A tryptophan on a strand of L antigen family member 3, from Eutheria, is the only aromatic residue in the site this nanobody was modelled against. Nearby lie an exposed strand edge and a leucine-rich helix. Every structure and binding outcome here was computed, and none was measured in an assay.

Target sequence: MRWCLNRIPASTLSVPFRSPQDADIARGSLAPDAEPHRGVLRRELVVNGSYLAVRWTAEDPRILRISVLSFLDQLALVLRTIQRFGPPV

Starting nanobody: ELQLVESGGGLVQAGGSLTVSCAASGDLSDDDPMGWSRQAPGKERELVAEIFFGGITLYADTVKGRFTISRDNAKNTLYLQMNSLKPEDTAMYYCAADQRRGGRTNRHWGQGTQVTVSG

In silico complex, binder last:
């Protein structure tokens, strides 16, 4: 299949974690939004080592930015949860 | 007031490298996002890269793997290392910072630095 996917704007967010386990926990908590509505926005989450890579494909940069900011708000909550319930410091 | 001053633009040959910098002064927290956008003549301003809290980075697909955004919080300075430059990268490069206060976001822009890639 020869799809011209490189013509559709795509952006990749890389999120560092302390460990691969934390990255995978975060991926699981954030995965329910992996299938963007309207078909004009795609969001994919992949764990690579201690990094969570999030790739958006969207035609409209405004839709992209809204989705990125919404994801970051959700991520901030997930990060606080992981850190507050992790081993005592 | 928050001020953003870009520097480091110039003329470079295709395949070459260049680093642009953005010095921020004023009310900006280490957790406030900063980023780079660019505008070529006759085109809309487009996202290049952003850096968020905790070292989280976002890149447009057209520059991923070639450009690296970084931030030195001690110097309150944002960098964009541009490698493997192409004529299509020719644009005015703008620094941006988002002051996030109480759930509201105010975006500030610098005046830009010109990057011209020949060949």
């Amino acid at each position: 299949m020869r799809w011209c996917l490189n013509r559709i704007p795509a952006s990749t967010l890389s999120v560092p974690f302390r460990s691969p386990q934390d990255a995978d926990i975060a991926r699981g908590s954030l995965a329910p939004d992996a299938e963007p509505h309207r078909g004009v926005l795609r969001r994919e989450l992949v764990v690579n080592g201690s990094y969570l890579a999030v790739r958006w494909t969207a035609e409209d940069p405004r839709i992209l930015r809204i989705s990125v900011l919404s994801f970051l708000d959700q991520l901030a909550l997930v990060l606080r949860t992981i850190q507050r319930f992790g081993p005592p410091v | 007031e928050l001020q953003l001053v870009e520097s480091g633009g110039g003329l470079v040959q295709a395949g070459g490298s260049l680093t642009v910098s953005c010095a921020a002064s004023g009310d900006l927290s280490d957790d406030d996002p900063m980023g780079w956008s660019r505008q070529a003549p006759g085109k809309e301003r487009e996202l290049v890269a952003e850096i968020f809290f905790g070292g989280i980075t976002l890149y447009a697909d057209t520059v991923k793997g070639r450009f690296t955004i970084s931030r030195d919080n001690a110097k309150n300075t944002l960098y964009l290392q541009m490698n493997s430059l192409k004529p299509e990268d020719t644009a005015m490069y703008y620094c941006a910072a988002d002051q996030r206060r109480g759930g509201r976001t105010n975006r500030h822009w610098g005046q830009g630095t010109q990057v011209t890639v020949s060949g």

Numbering runs sequentially along each chain, without an antibody scheme. In the starting model, binder T57, Y59 and D61 made backbone hydrogen bonds with target S14, T12 and A10, respectively. The CDR2 side chains F52, F53, I56 and L58 covered a hydrophobic patch that included target L13, V15, V68, L72, A76 and that tryptophan, W56. From CDR3, D98 and R100 formed salt bridges with target R65 and D73, while binder R107 sat near the like charge of R65.

In round 1, with I56V, the binder's predicted hold on the target loosened. The isoleucine in CDR2 had touched both the target strand, at L13 and V15, and the helix, at L72. The valine variant could not be placed with confidence. Valine is one carbon shorter, so I suspect this version of the binder needed the extra reach. The starting design remained the current lead.

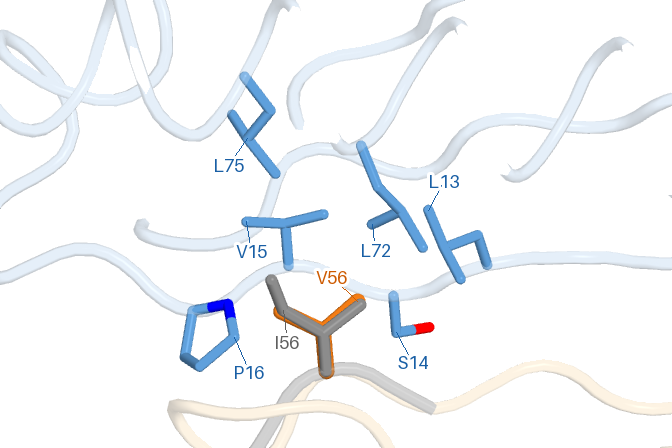
I56V overlaid on the earlier pose near target L13, V15 and L72, with the old side chain gray, the new one orange and target residues blue. Only one of the repeated predictions is pictured each time, with dashes for its possible hydrogen bonds; the description keeps to bonds found in a majority of the models.

Round 2 was F53Y+L58A, which I read as a loss for predicted binding. Binder F53 had rested on target L72 and A76, while L58 lay across S11, T12, L13, W56 and V68. No reliable pose emerged afterward. Alanine removes most of that leucine, and tyrosine brings a hydroxyl to a nonpolar surface, so either mutation could have been responsible.

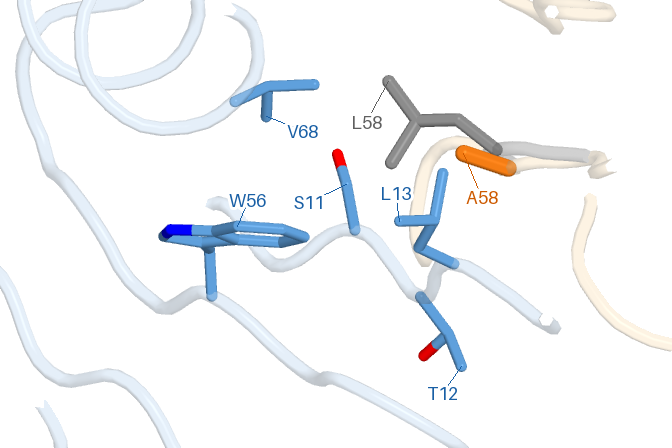
L58A laid onto the earlier pose beside target S11, T12, L13, W56 and V68.

Round 3 tried F52V+F53Q; binding dropped, per the model. The neighbouring phenylalanines had shared target L72, with F52 also reaching L13 and F53 reaching A76. Without them, the binder's placement was uncertain. A small branched side chain and a polar amide probably covered this greasy patch less well, though their effects cannot be separated.

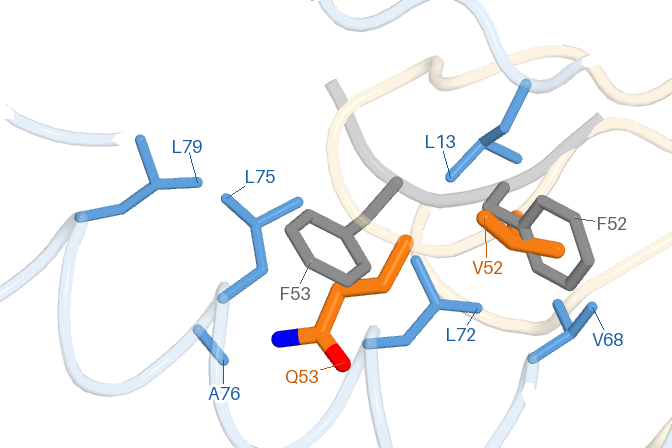
F52V+F53Q overlaid on the earlier pose near target L13, L72 and A76.

With G54N+D98A in round 4, the modelled grip weakened. Binder G54 had only grazed target P16, whereas D98 had paired with target R65, and the variant gave no trustworthy pose. Alanine cannot keep that salt bridge, and replacing a loop glycine can strain the backbone. Both are plausible causes, but neither mutation was tested alone.

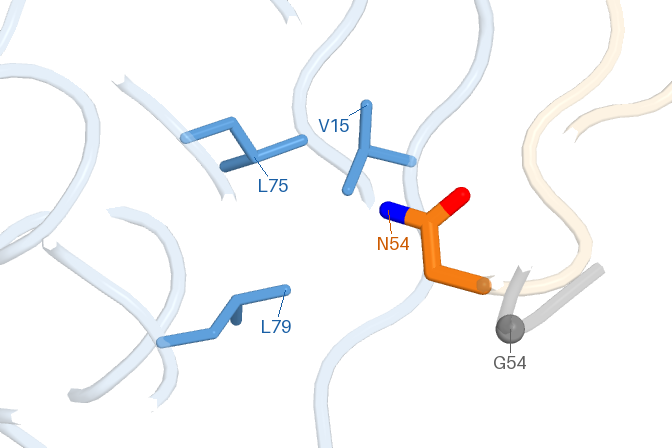
G54N laid onto the earlier pose with target V15, L75 and L79.

The way I see it, G55Y in round 5 was a large gain for predicted binding. This CDR2 glycine had just brushed target S14 and P16. The tyrosine settled against P16 and reached P88 in a target loop. Aromatic faces pack well against proline rings, and that added surface apparently more than paid for binder F53 losing contact with target L72. The G55Y variant became the current lead.

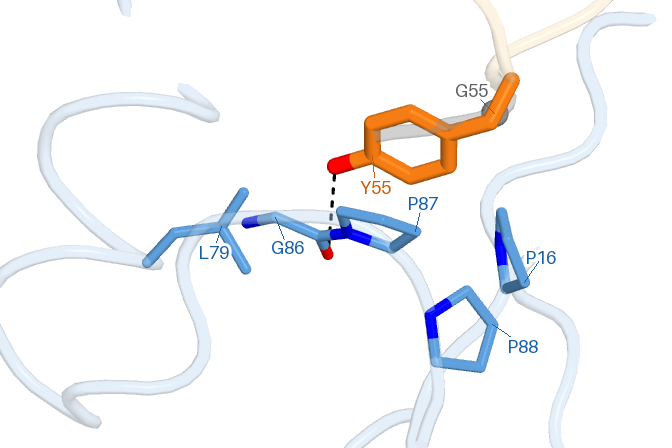
G55Y with target P16, L79, P87 and P88.

Round 6 tried I56V+Y59N; computed binding rose. In the current lead, binder I56 touched target L13 and V15, and valine kept both. Asparagine at 59 likewise kept the backbone hydrogen bond to target T12, so the contacts do not explain the gain. I56V alone had hurt in round 1, which suggests that either Y55 changed the context or Y59N outweighed a cost. Both mutations were carried forward.

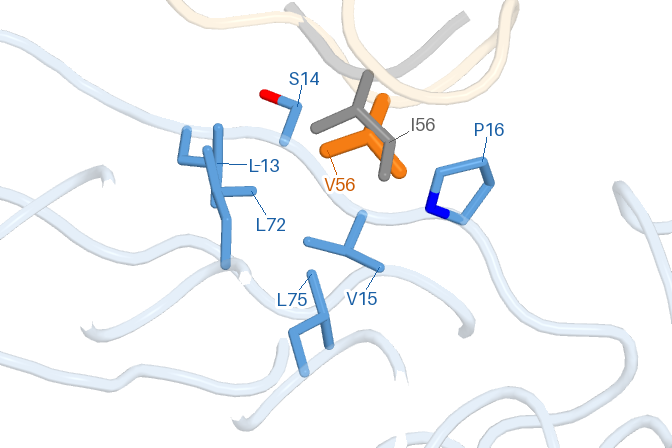
I56V beside target L13, V15, L72 and L75.

With Y55G+V56I in round 7, the predicted hold slackened. Binder Y55 had been lying against target P16, P87 and P88, whereas glycine merely skimmed S14 and P16. Isoleucine added target L72 and L75 to the contacts at position 56, but binder L58 came away from target W56. Given round 5, my inference is that extra helix contact could not make up for the missing ring.

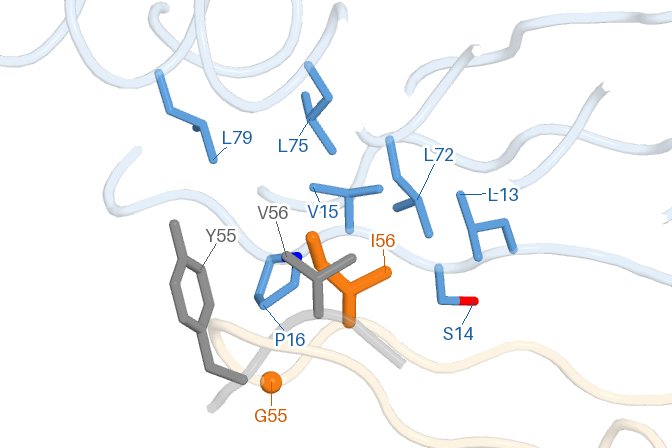
Y55G+V56I near target L13, V15, P16, L72 and L75.

Round 8, E50M+Y55W, amounted to a large loss for predicted binding. Binder E50 in CDR2 had formed a salt bridge with target R65, and Y55 had occupied the proline cluster. The variant had no dependable pose. Methionine gives up the charge pairing, and tryptophan may be too bulky for the tyrosine's spot, but this pair cannot show whether tryptophan alone would be tolerated.

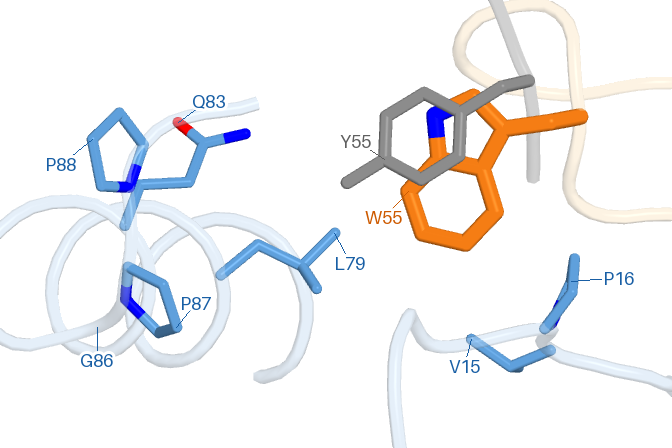
Y55W with target P16, Q83, P87 and P88.

Round 9 tried Y55K+L58Y; binding fell sharply in the model, which could no longer place the binder confidently. Lysine offers no flat face for the target prolines that Y55 had covered. Binder L58 had fitted between the target strand, W56 and V68, where a longer, rigid tyrosine might be crowded. Either change could have done the damage.

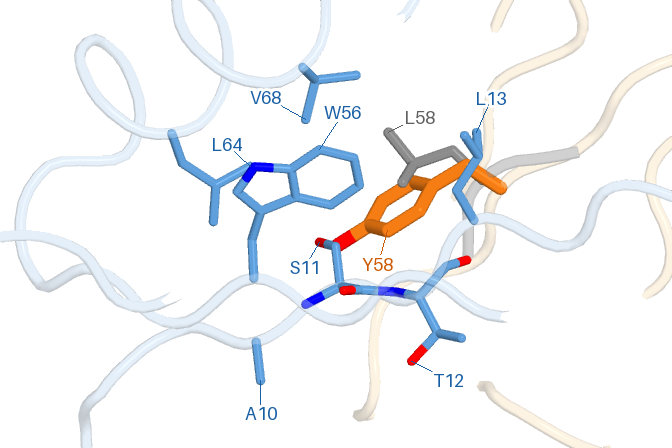
L58Y overlaid on the earlier pose near target S11, L13, W56 and V68.

With L58Y+N59L in round 10, the computed grip became much weaker. Neither the packing of binder L58 around target L13 and W56 nor the bond from N59 to target T12 could be followed into a reliable new pose. Leucine at 59 can in principle make the same backbone bond, so I lean toward blaming L58Y, shared with round 9, although that is unproven.

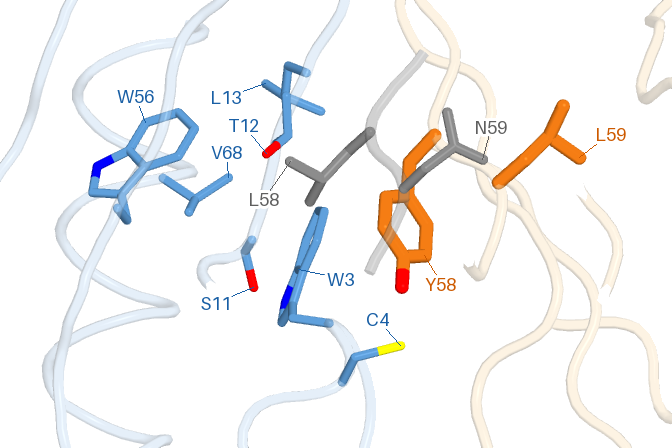
L58Y+N59L beside target S11, T12, L13, W56 and V68.

I count round 11, Y55R+L58N, as a heavy loss for modelled binding. It replaced the ring on the target prolines with a charged side chain, and the leucine beside target L13 and W56 with an amide. No convincing pose resulted. Asparagine is fairly close to leucine in size, so polarity may have mattered there, but the arginine confounds the comparison.

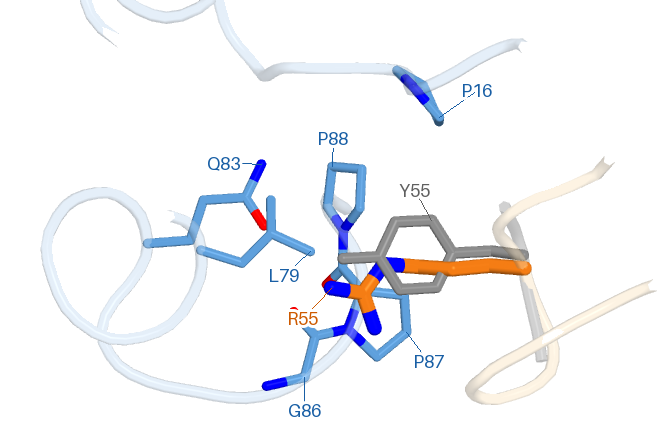
Y55R laid onto the earlier pose near target P16, P87 and P88.

Round 12 tried F52Y+N59H; binding improved, per the model. Binder Y52 sat on target L13 and L72 as the phenylalanine had, and H59 kept the backbone bond to target T12. Binder L58 even lost touch with target V68, so the contacts offer no clear reason for the gain, and neither mutation can claim it alone. Both joined G55Y and I56V in the current lead.

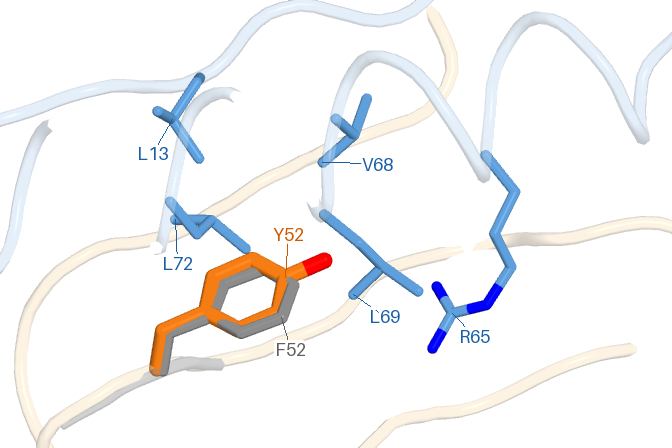
F52Y with target L13, R65, V68 and L72.

With Y52I+L58S in round 13, the predicted hold loosened greatly. Binder Y52 had spanned target L13 and L72, and L58 had covered S11, T12, L13 and W56. The variant's position was left unresolved. Shrinking both side chains, and making one polar, probably uncovered much of the patch around target L13.

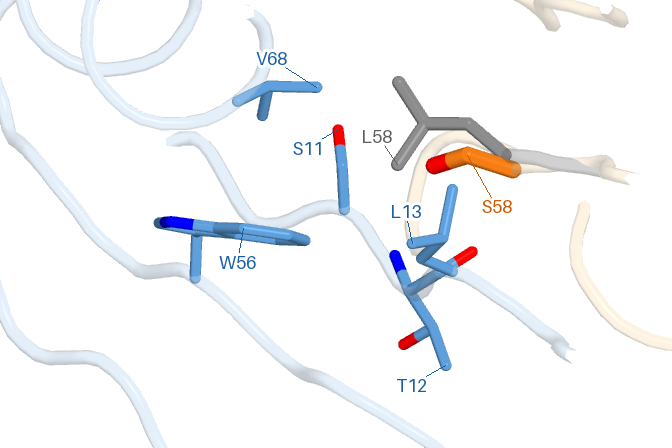
L58S overlaid on the earlier pose beside target S11, T12, L13 and W56.

Round 14 took Y52I alone, and to my eye it was a major loss for predicted binding. The ring's contacts with target L13 and L72 gave way to an uncertain pose, even with binder L58 intact. Isoleucine is amply hydrophobic, so the reach and flat shape of an aromatic ring seem to matter here. It also means that round 13 said little about L58S itself.

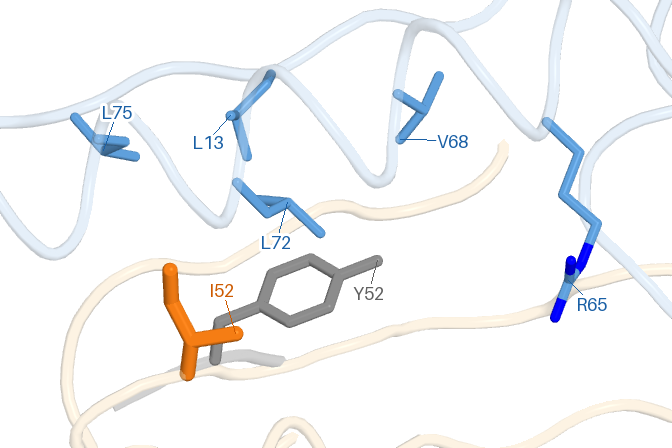
Y52I near target L13, V68, L72 and L75.

Round 15 tried F53Y; modelled binding declined. In the current lead, binder F53 leaned on A76 and L79 of the target helix, whereas tyrosine made only glancing contact with L72. The sole difference is a hydroxyl, which is costly to bury without a partner and may have pushed the ring off that nonpolar surface. The same substitution had been accommodated next door, at binder position 52.

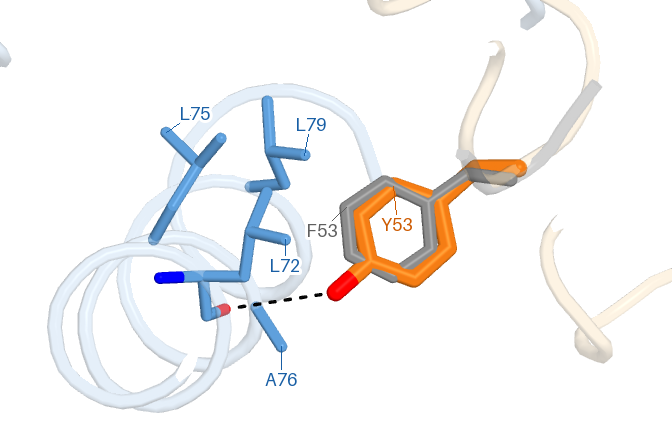
F53Y beside target L72, L75, A76 and L79.

With F53I+R107L in round 16, the binder's computed grip weakened sharply. Isoleucine lost the ring's contacts with target A76 and L79 and found no stable replacement. In CDR3, leucine removed the like charge near target R65 and hardly touched that residue, but the salt bridge from binder D98 to R65 also disappeared. Any relief from repulsion was presumably outweighed by these losses, and the current lead stayed as it was.

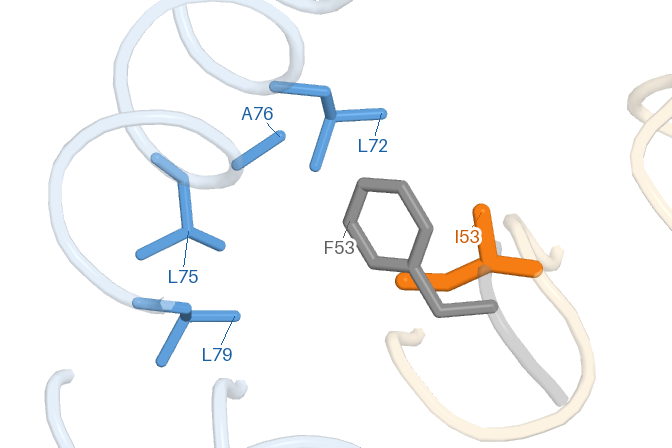
F53I with target L72, L75, A76 and L79.

The best design overall came from round 12 and carried F52Y+G55Y+I56V+Y59H relative to the start. It was predicted to bind far better than the starting nanobody, with a confidently modelled interface.

Final nanobody: ELQLVESGGGLVQAGGSLTVSCAASGDLSDDDPMGWSRQAPGKERELVAEIYFGYVTLHADTVKGRFTISRDNAKNTLYLQMNSLKPEDTAMYYCAADQRRGGRTNRHWGQGTQVTVSG

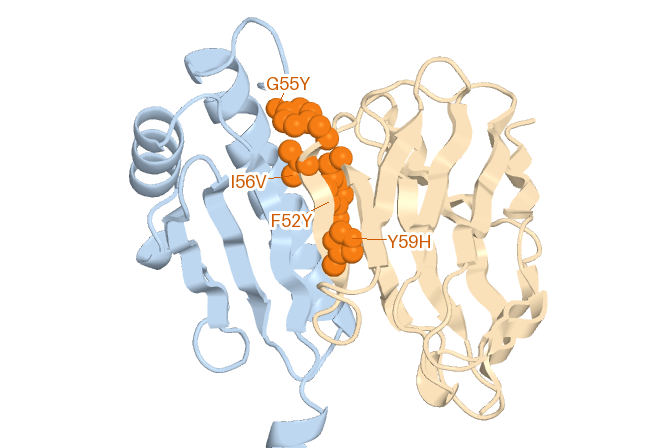
The whole final complex, with the target pale blue, the binder pale orange and side chains that differ from the start as orange spheres.

For this target, the predictions favor a binder that pairs with the strand edge and covers the hydrophobic surface beside it. Binder positions 57, 59 and 61 supplied the backbone pairing, which held with tyrosine, asparagine or histidine at 59. The clearest single gain was tyrosine at 55, facing target P16, P87 and P88. The models also favor an aromatic ring at 52 over target L13 and L72, and phenylalanine at 53 on A76 and L79. Position 56 suited valine or isoleucine depending on context. Leucine looks safest at 58, though its replacements always came with another mutation.

Around that core, the favored design kept salt bridges from binder E50 and D98 to target R65, from D61 to target R55, and from R100 to target D73. The predictions argue against isoleucine at binder position 52, a hydroxyl on the ring at 53, and glycine at 55. More tentatively, since the evidence came from paired mutations, I would avoid nonaromatic residues at 53, positive charges at 55, small, polar or bulky replacements at 58, and removing the acidic partners of target R65.